# Binding a single-stranded DNA-binding protein with an antibody Fv

How can an antibody grip a surface that mixes greasy aromatic rings with positively charged side chains? The rings want close, nonpolar cover, while the charges want acidic partners or neighbors that tolerate them. The target is a single-stranded DNA-binding protein from an unclassified Clostridium; proteins of this family coat exposed DNA strands. All structures here are computed, and any effect on binding is a computational prediction, not a measurement.

Target: MNEVFIIGKIITEVKFNFILKSKHISVSRFKIMTVYDKQEINITAYDEMADYVYVNIKQGNFVMINGYLKNDGVVLKDIEKKII

Starting Fv, heavy then light chain: VH: QVQLVESGGGVVQPGRSLRLSCAASGFTFSDFAMHWVRQAPGKGLEWVAVMGPKGTIKDYVDSVKGRFTISRDNSKNTLYLQMNRLRAEDTAVYYCARLFNGVDDDDDDDDDDDEDVWGQGTTVTVSS VL: DIQMTQSPSSLSASVGDRVTITCRASQGIGNYLGWYQQKPGKAPKRLIYAASNLDSGVPSRFSGSGSGTEFTLTISSVQPEDFVTYYCLQYYESKRTFGGGTKVEIK

Here is the predicted structure of the unmutated complex.
Amino acid sequence: MNEVFIIGKIITEVKFNFILKSKHISVSRFKIMTVYDKQEINITAYDEMADYVYVNIKQGNFVMINGYLKNDGVVLKDIEKKII
Amino acid sequence: QVQLVESGGGVVQPGRSLRLSCAASGFTFSDFAMHWVRQAPGKGLEWVAVMGPKGTIKDYVDSVKGRFTISRDNSKNTLYLQMNRLRAEDTAVYYCARLFNGVDDDDDDDDDDDEDVWGQGTTVTVSS
Amino acid sequence: DIQMTQSPSSLSASVGDRVTITCRASQGIGNYLGWYQQKPGKAPKRLIYAASNLDSGVPSRFSGSGSGTEFTLTISSVQPEDFVTYYCLQYYESKRTFGGGTKVEIK
């Protein structure tokens, strides 16, 4: 099993780009800082999730995410804004 | 052959509107993000806006946000730029461009799909 | 947004000279940098992609180098047709940014 759940704050702008000649068509990248231990974690989202995050998630938002670990961070499966 | 042709430029007074069009041919238009780039007389290139392949993702340079709207009609292979509340500083040649996106996983043989394609430009002059 | 600082803004050279143009990015952009040439009255033409790869049909006197934040375009022996303007472009993100440009003038 390779699954993680993180609560944190978005600390960078969401960076978006289009991808060609890949199993994916778009990518978004951002960092979160975990709320309790202040770890900075790189998040990558693809396709529909990348588009959603780029449009809807802003620096300063608090979020709960789930995804899986890959080399340099977490690949996003789901994200939910939290009101704190 | 791959081609982009801009139209709709002209001379207008400040505060007025113009709509630019860019007709695409020779490639599958709906597969590509499309851009507007402008160049004021005697100045450098300035990126203006992008629209994603499906027309859902779009973004702008800060100086035109709220005034310019990028759109596309994939059934007509056409990109648009609606320019409202024009200012003197919007005076420029406007280029339609298919810019390569640089996140290609495959670095072989398919460089032609990631080639830049530029139109000839259409001139917008905003003058009293 | 990513800012691109290009230098010099202009330079003078004689035919046969080596010409070097630099761009600096305000944050790391990997190798997601293109170099463009623009002749008067024409649309820009891409010379180099991925910082160092020559486009098809571009003369071998052109070369690019760099990664991260520092990038260089070099013309090893400038020719009469090369006395035009050059731009870098970051494409690390969909919001592109051009450098300010470098006009190469005949001495």
């Amino acid at each position: 099993m390779n699954e993680v759940f993180i609560i944190g704050k978005i600390i960078t702008e969401v960076k978006f780009n289009f991808i060609l000649k890949s199993k994916h068509i778009s990518v978004s990248r951002f960092k979160i800082m975990t709320v309790y231990d202040k770890q900075e974690i790189n998040i990558t989202a693809y396709d529909e999730m990348a588009d959603y995050v780029y449009v809807n998630i802003k620096q300063g938002n608090f979020v709960m995410i789930n995804g899986y670990l890959k080399n340099d961070g977490v690949v996003l499966k789901d994200i939910e804004k939290k009101i704190i | 052959q791959v081609q982009l042709v801009e139209s709709g430029g002209g001379v207008v007074q400040p505060g007025r509107s113009l709509r630019l069009s860019c007709a695409a041919s020779g490639f599958t238009f709906s597969d590509f993000a499309m851009h507007w780039v402008r160049q004021a007389p005697g100045k450098g290139l300035e990126w203006v806006a992008v629209m994603g392949p499906k027309g859902t993702i779009k973004d702008y340079v800060d100086s035109v946000k709220g005034r310019f709207t990028i759109s596309r009609d994939n059934s007509k292979n056409t990109l648009y730029l609606q320019m409202n509340r024009l200012r003197a500083e919007d005076t420029a040649v406007y280029y339609c461009a298919r810019l390569f996106n640089g996140v290609d996983d495959d670095d072989d043989d398919d460089d032609d799909d990631d080639e830049d394609v530029w139109g000839q430009g259409t001139t917008v002059t905003v003058s009293s | 947004d990513i800012q691109m600082t290009q230098s010099p803004s202009s330079l003078s050279a004689s035919v046969g000279d080596r010409v070097t143009i630099t761009c600096r990015a305000s944050q790391g952009i990997g190798n997601y940098l293109g170099w463009y040439q623009q002749k008067p009255g024409k649309a820009p033409k891409r010379l180099i992609y991925a910082a160092s790869n020559l486009d098809s049909g571009v003369p071998s006197r052109f070369s690019g180098s760099g990664s991260g934040t520092e990038f260089t375009l070099t013309i090893s022996s400038v020719q009469p047709e090369d006395f035009v303007t050059y731009y870098c472009l970051q494409y690390y993100e969909s919001k592109r940014t051009f450098g300010g440009g470098t006009k190469v003038e005949i001495k």

H: and L: mark the binder's heavy and light chains, numbered sequentially along each; residues without a prefix belong to the target. The site centers on the strand Lys15-Phe16-Asn17-Phe18 and the loop from Ile19 to Lys23, with Asp51 and Tyr54 on a nearby helix. Each step starts from the baseline, the best design so far.

1. Q: H:Asp107→Met swaps an acid for a nonpolar side chain in the acidic stretch of CDR-H3. Does it help? A: It scores level with the baseline, which stays. Asp107 has no steady target contact; Met107 rests against Ser22 and Lys23. Those neighbors are polar or charged, so a greasy side chain probably gains little from them.

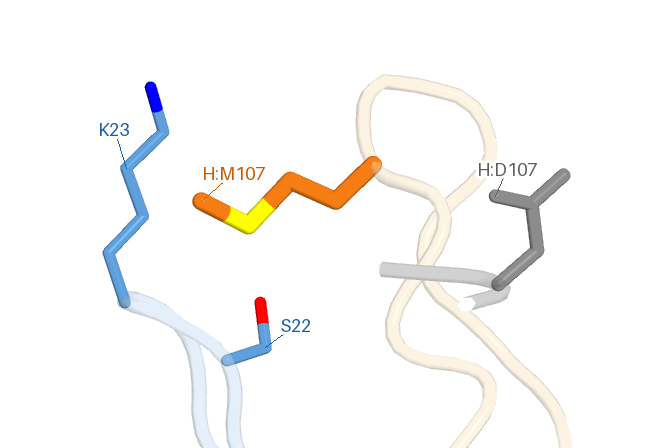
H:Asp107→Met with target Ser22 and Lys23; old side chain gray, new one orange, target residues blue, the old binder laid onto the new pose. Only one of the repeated predictions is pictured each time, with dashes for its possible hydrogen bonds; the text goes by what most predictions agree on, which may be fewer bonds.

2. Q: Four changes arrive together: H:Phe32→Leu in CDR-H1, H:Asp59→Tyr in CDR-H2, H:Asp113→Gln in CDR-H3 and L:Tyr92→Arg in CDR-L3. What is the net effect? A: The step comes out behind in the prediction, and the baseline stays. Before it, Phe32 covers Leu20, Asp59 hydrogen-bonds to Tyr54, Asp113 grazes Lys21, and the backbone of Tyr92 hydrogen-bonds to Asn17. The new complex is not modelled reliably enough to read its contacts, so no single change can be blamed.

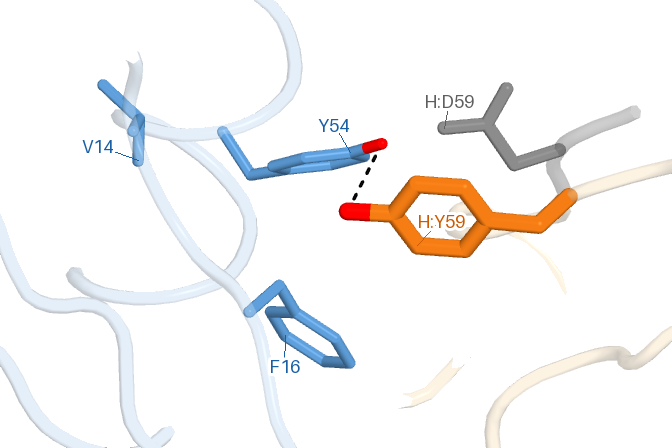
H:Asp59→Tyr near target Val14, Phe16 and Tyr54.

3. Q: H:Asp104→Gln removes a charge near the start of the acidic stretch in CDR-H3. Does the loop miss it? A: Predicted affinity is about unchanged, so the baseline stays. Asp104 has no steady contact, whereas residue 104 as Gln hydrogen-bonds to Arg29 through its backbone, and H:Asp107 gains a salt bridge with Lys23. The contacts do not explain why these gains fail to register.

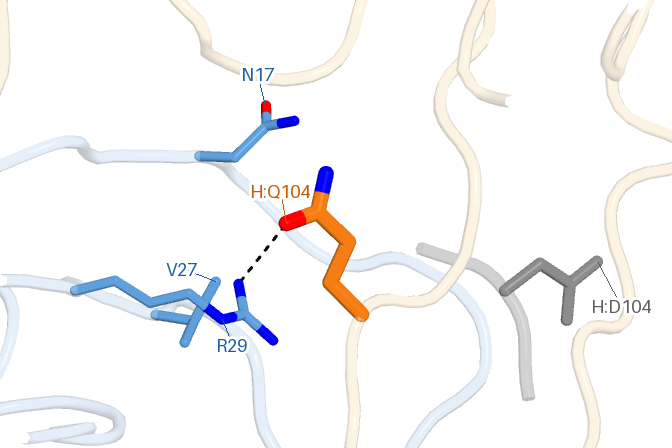
H:Asp104→Gln near target Asn17, Val27 and Arg29, with the old binder laid onto the new pose.

4. Q: H:Asp110→Ser trades another CDR-H3 acid for a small, neutral side chain. What does that cost? A: Nothing appreciable: the step scores level, and the baseline is kept. Asp110 only grazes Lys21, and Ser110 has no steady contact. An acid so loosely engaged probably contributes little on its own.

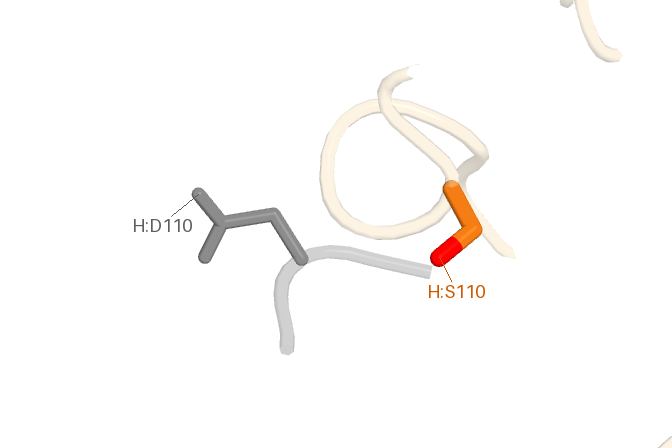
H:Asp110→Ser, with the old binder laid onto the new pose and no target residue close enough to be drawn.

5. Q: H:Thr56→Lys puts a positive charge in CDR-H2, on the side facing Asp51. Does it find a partner? A: No, and the prediction stays level with the baseline, which is retained. Thr56 makes marginal contact with Asp51; Lys56 makes none that is steady. Opposite charges could attract here, but the model shows no salt bridge.

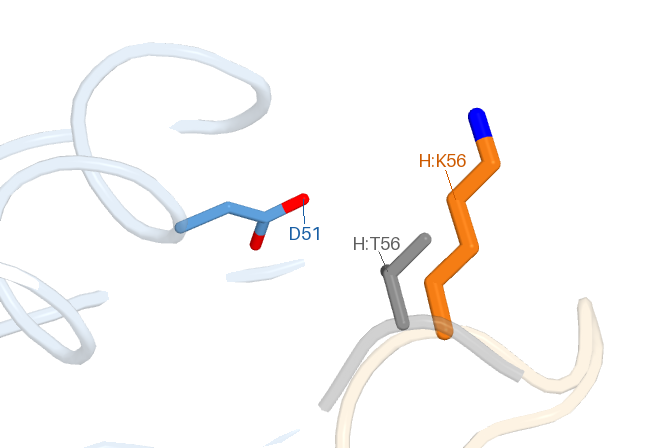
H:Thr56→Lys near target Asp51.

6. Q: L:Glu93→Ile gives up an acid in CDR-L3 for a branched, nonpolar side chain. Is that a fair trade? A: The step comes out ahead in the prediction and becomes the baseline. Glu93 forms a salt bridge with Lys15; Ile93 instead lies against that lysine. Lysine's long carbon chain can take nonpolar cover, which may suit this spot better than a charge pair. Nearby, L:Asp1 (through its backbone) and L:Gln27 gain hydrogen bonds to Glu13, while L:Ser94 loses one to the backbone of Phe16.

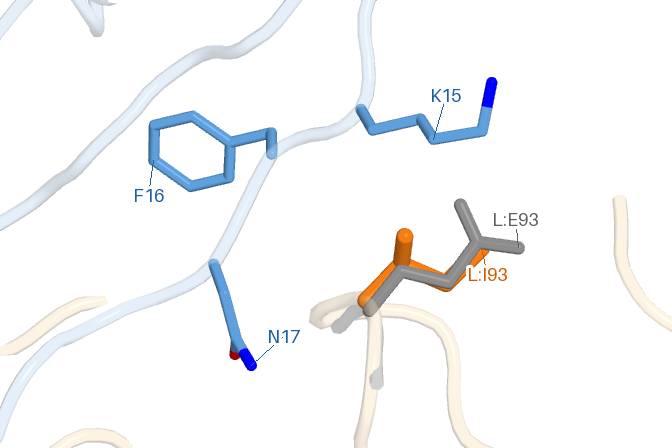
L:Glu93→Ile near target Lys15, Phe16 and Asn17.

7. Q: L:Tyr92→Asp replaces a large aromatic ring with a small acid, next door in CDR-L3. Which does the site prefer? A: Predicted affinity rises, and Asp92 joins the baseline. Tyr92 touches Lys15 and hydrogen-bonds to Asn17 through its backbone. Asp92 keeps both contacts and adds a salt bridge with Lys15, so matching opposite charges is the likely benefit. Around it, H:Lys54 reaches Ile25 and the backbone of L:Gly28 bonds to Lys15, while H:Asp114 leaves Lys21 and L:Gln27 loses Glu13.

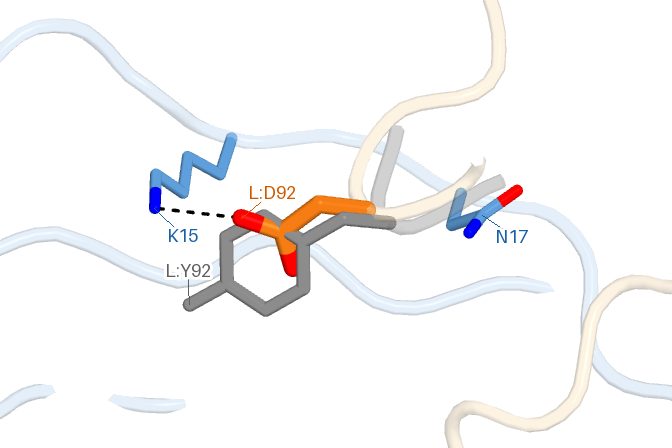
L:Tyr92→Asp near target Lys15 and Asn17.

8. Q: H:Ile57→Asn in CDR-H2, H:Asp105→Leu in CDR-H3, and L:Asp92→Gly and L:Arg96→His in CDR-L3 are made together. How do they fare? A: They score below the baseline, which stays. Ile57 covers Phe16, Phe18, Asp51 and Tyr54; Asn57 gains a hydrogen bond to Asp51 but loses Tyr54. Leu105 finds Ile19 and Tyr46. Gly92 keeps the backbone bond to Asn17 but loses the salt bridge with Lys15, and His96 only grazes Asn17, where Arg96 hydrogen-bonds. Lost nonpolar cover and lost charge pairing may both matter, but the step cannot separate them.

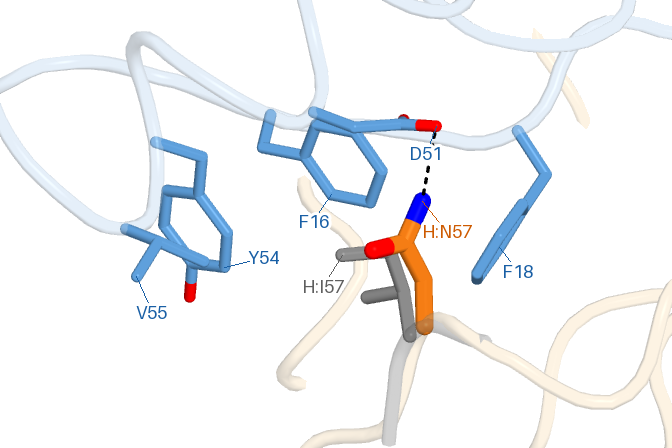
H:Ile57→Asn near target Phe16, Phe18, Asp51, Tyr54 and Val55.

9. Q: H:Asp104→Glu keeps the charge in CDR-H3 but lengthens the side chain. Does the extra reach matter? A: The result is level, so the baseline is unchanged. In this baseline Asp104 touches Ile19 and hydrogen-bonds to Ser22; Glu104 holds no steady contact. The contacts alone would suggest a loss, and they do not explain the tie.

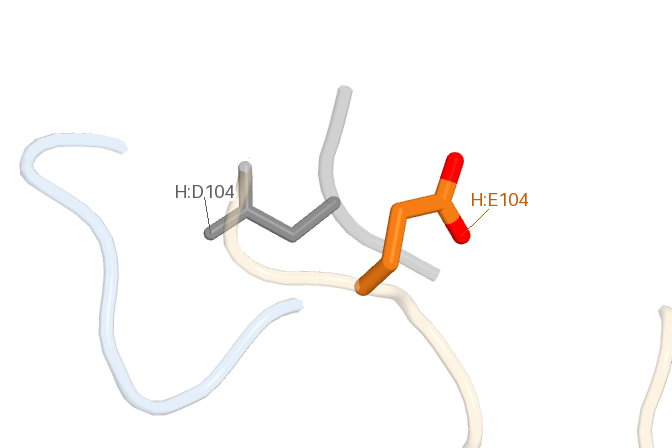
H:Asp104→Glu, with the old binder laid onto the new pose and no target residue close enough to be drawn.

10. Q: H:Asp106→Asn and H:Asp111→Ser remove two CDR-H3 acids, while L:Tyr91→Phe and L:Ser94→Tyr alter CDR-L3. What follows? A: Predicted affinity falls by a large margin, and the baseline stays. Asp106 loses a salt bridge with Lys70, and Asp111 its slight contact with Lys21. Phe91 keeps the backbone bond to Asn17. Tyr94 keeps its backbone pairing with Phe16 and adds contact and a hydrogen bond to Tyr54, yet H:Ile57 and H:Asp59 both lose their contacts there. The bulky Tyr94 may displace them, though the four changes are not separated.

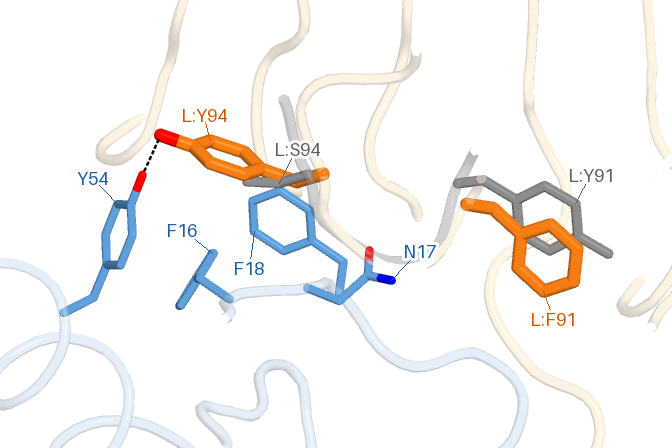
L:Ser94→Tyr and L:Tyr91→Phe near target Phe16, Asn17, Phe18 and Tyr54.

11. Q: H:Gly52→Asp in CDR-H2, H:Asn101→Val and H:Val103→Ile in CDR-H3, and L:Ile93→Leu in CDR-L3 come as a set. Do they improve the fit? A: The set comes out behind, leaving the baseline in place. Asn101 hydrogen-bonds to the backbone of Phe18 and touches Phe18, Ile19 and Leu20; Val101 keeps none of this. Asp52 now meets Phe18, Ile103 settles against Asn17, Val27 and Arg29, and Leu93 still covers Lys15. Valine's side chain cannot hydrogen-bond, a plausible but unisolated cause.

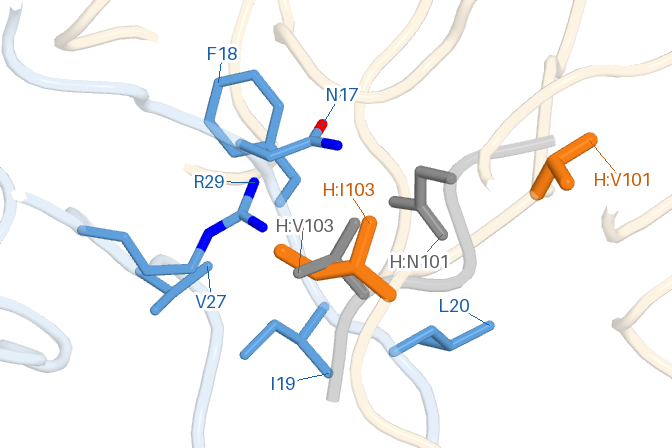
H:Asn101→Val and H:Val103→Ile near target Asn17, Phe18, Ile19, Leu20, Val27 and Arg29.

12. Q: H:Phe32→Tyr in CDR-H1, H:Val103→Asn and H:Asp106→Glu in CDR-H3, and L:Ser94→Ile in CDR-L3 are combined. Where does that lead? A: Far below the baseline, which is kept. Tyr32 still covers Leu20, and Asn103 has only slight contacts, as Val103 does. Glu106 loses the salt bridge with Lys70. Ile94 keeps its pairing with Phe16 and widens its contacts to Asn17 and Tyr54, but H:Val50 leaves Phe18, and L:Asp1 and L:Gly28 lose their backbone bonds. The extra bulk at position 94 may disturb its surroundings; the contacts do not settle it.

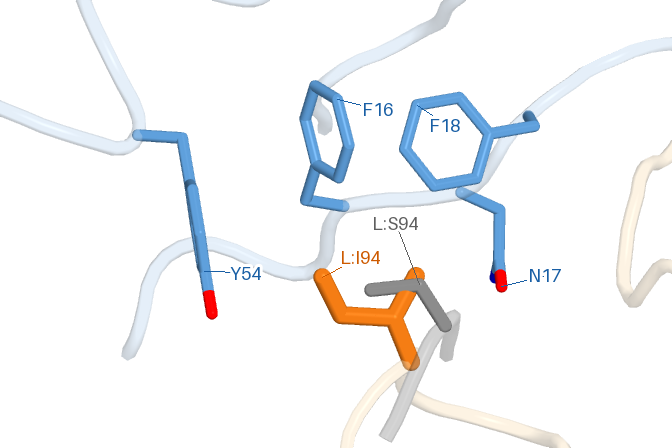
L:Ser94→Ile near target Phe16, Asn17, Phe18 and Tyr54.

13. Q: H:Val103→Ile, seen before in a group, is now made alone in CDR-H3. What does one more carbon do? A: The prediction barely moves, so the baseline stands. Val103 grazes Asn17, Ile19, Val27 and Arg29; Ile103 sits more firmly against Asn17, and H:Asp59 gains contact with Tyr54. The added nonpolar surface meets a polar neighbor, which may be why it earns little.

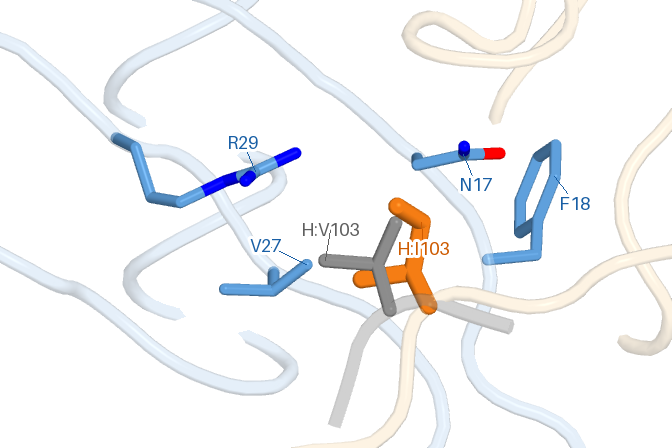
H:Val103→Ile near target Asn17, Phe18, Val27 and Arg29.

14. Q: H:Gly102→Asp, H:Val103→Ile and H:Asp104→Glu adjust CDR-H3 while L:Ser94→Thr adds a methyl group in CDR-L3. Do they work together? A: The combination scores above the baseline and replaces it. Asp102 has no steady contact, and Ile103 rests against Asn17. Glu104 meets Ile19 and Tyr46, with a hydrogen bond to the latter. Thr94 keeps its pairing with Phe16 and its cover of Phe16 and Phe18, and adds Asn17. L:Asp92 also gains a salt bridge and a backbone bond to Arg29, while H:Val50 and H:Pro53 each lose a contact. Ile103 and Glu104 each tie when tried alone, so the gain may lie in Asp102, Thr94 or the combination.

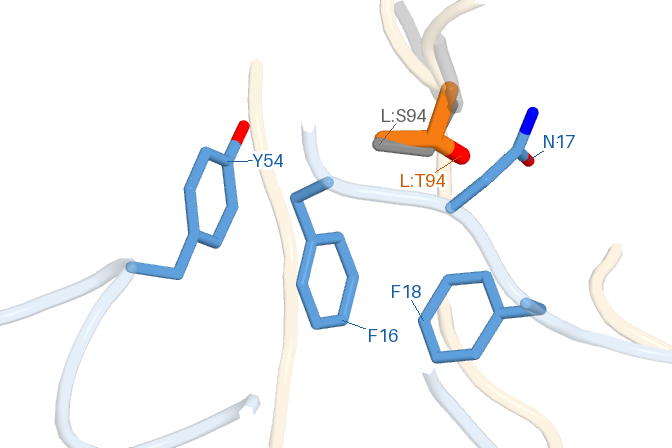
L:Ser94→Thr near target Phe16, Asn17, Phe18 and Tyr54.

15. Q: H:Phe32→Pro in CDR-H1, H:Ile103→Thr in CDR-H3, L:Tyr32→Trp in CDR-L1 and L:Ile93→Tyr in CDR-L3 are made at once. Can the site absorb them? A: The step falls far behind, and the baseline holds. Pro32 loses Leu20, Thr103 only grazes Asn17, and Trp32 loses a slight contact with Arg29. Tyr93 reaches Lys15, Phe16 and Tyr54, yet L:Asp92 no longer lies against Lys15 and H:Asp111 loses its salt bridge with Lys21. Large rings may crowd this edge, but no one change can be singled out.

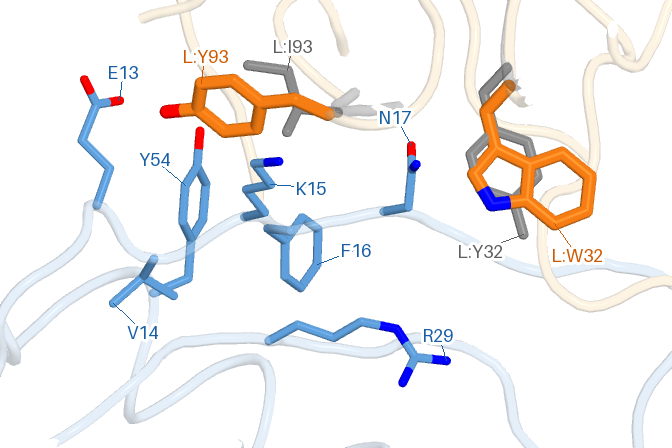
L:Ile93→Tyr and L:Tyr32→Trp near target Glu13, Val14, Lys15, Phe16, Asn17, Arg29 and Tyr54.

16. Q: L:Tyr32→Gly strips the side chain from one CDR-L1 position. Is it missed? A: Yes: predicted affinity falls, and the baseline is unchanged. Tyr32 only grazes Arg29, so the direct loss is small. However, H:Asn101 gives up its hydrogen bonds to Asn17 and the backbone of Phe18 for contact with Phe18 and Leu20, and H:Ile103 leaves Asn17. Tyr32's bulk may therefore help indirectly, by supporting the neighboring loops.

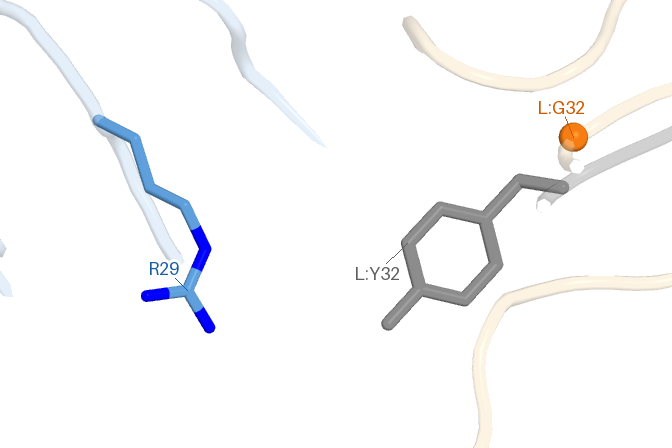
L:Tyr32→Gly near target Arg29.

The best design is the baseline set at step 14. It carries H:Gly102→Asp, H:Val103→Ile, H:Asp104→Glu, L:Tyr92→Asp, L:Glu93→Ile and L:Ser94→Thr, and is predicted to bind far more strongly than the start.

Final Fv, heavy then light chain: VH: QVQLVESGGGVVQPGRSLRLSCAASGFTFSDFAMHWVRQAPGKGLEWVAVMGPKGTIKDYVDSVKGRFTISRDNSKNTLYLQMNRLRAEDTAVYYCARLFNDIEDDDDDDDDDDEDVWGQGTTVTVSS VL: DIQMTQSPSSLSASVGDRVTITCRASQGIGNYLGWYQQKPGKAPKRLIYAASNLDSGVPSRFSGSGSGTEFTLTISSVQPEDFVTYYCLQYDITKRTFGGGTKVEIK

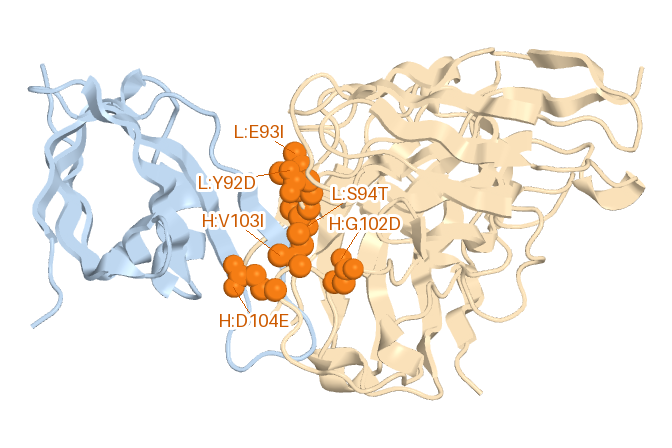
The whole final complex, target pale blue and binder pale orange, with the side chains that differ from the start as orange spheres.

What does this target want from a binder? The clearest signals come from CDR-L3. Around Lys15, the predictions favor an acid at L:92 and a branched nonpolar side chain at L:93, each supported by a change made alone. At L:94, small Ser or Thr fits beside Phe16 and Phe18; bulkier Tyr and Ile appear only in groups that fall far behind.

On the heavy chain, the models favor keeping nonpolar H:Ile57 over Phe16, Phe18 and Tyr54, H:Phe32 over Leu20, and polar H:Asn101 beside Asn17 and Phe18. Their replacements fail only in company, so this advice is tentative. H:103 accepts Val or Ile equally when changed alone.

The acids of CDR-H3 gather around Lys21 and Ser22 in the final model. Single changes at H:104, H:107 and H:110 are tolerated, but both groups that alter H:Asp106 fall far behind, so it is prudent to keep it. L:Tyr32 is worth keeping despite its slight contact. The predictions advise against emptying that position and, less certainly, against bulk at L:94 or loss of the acid at L:92.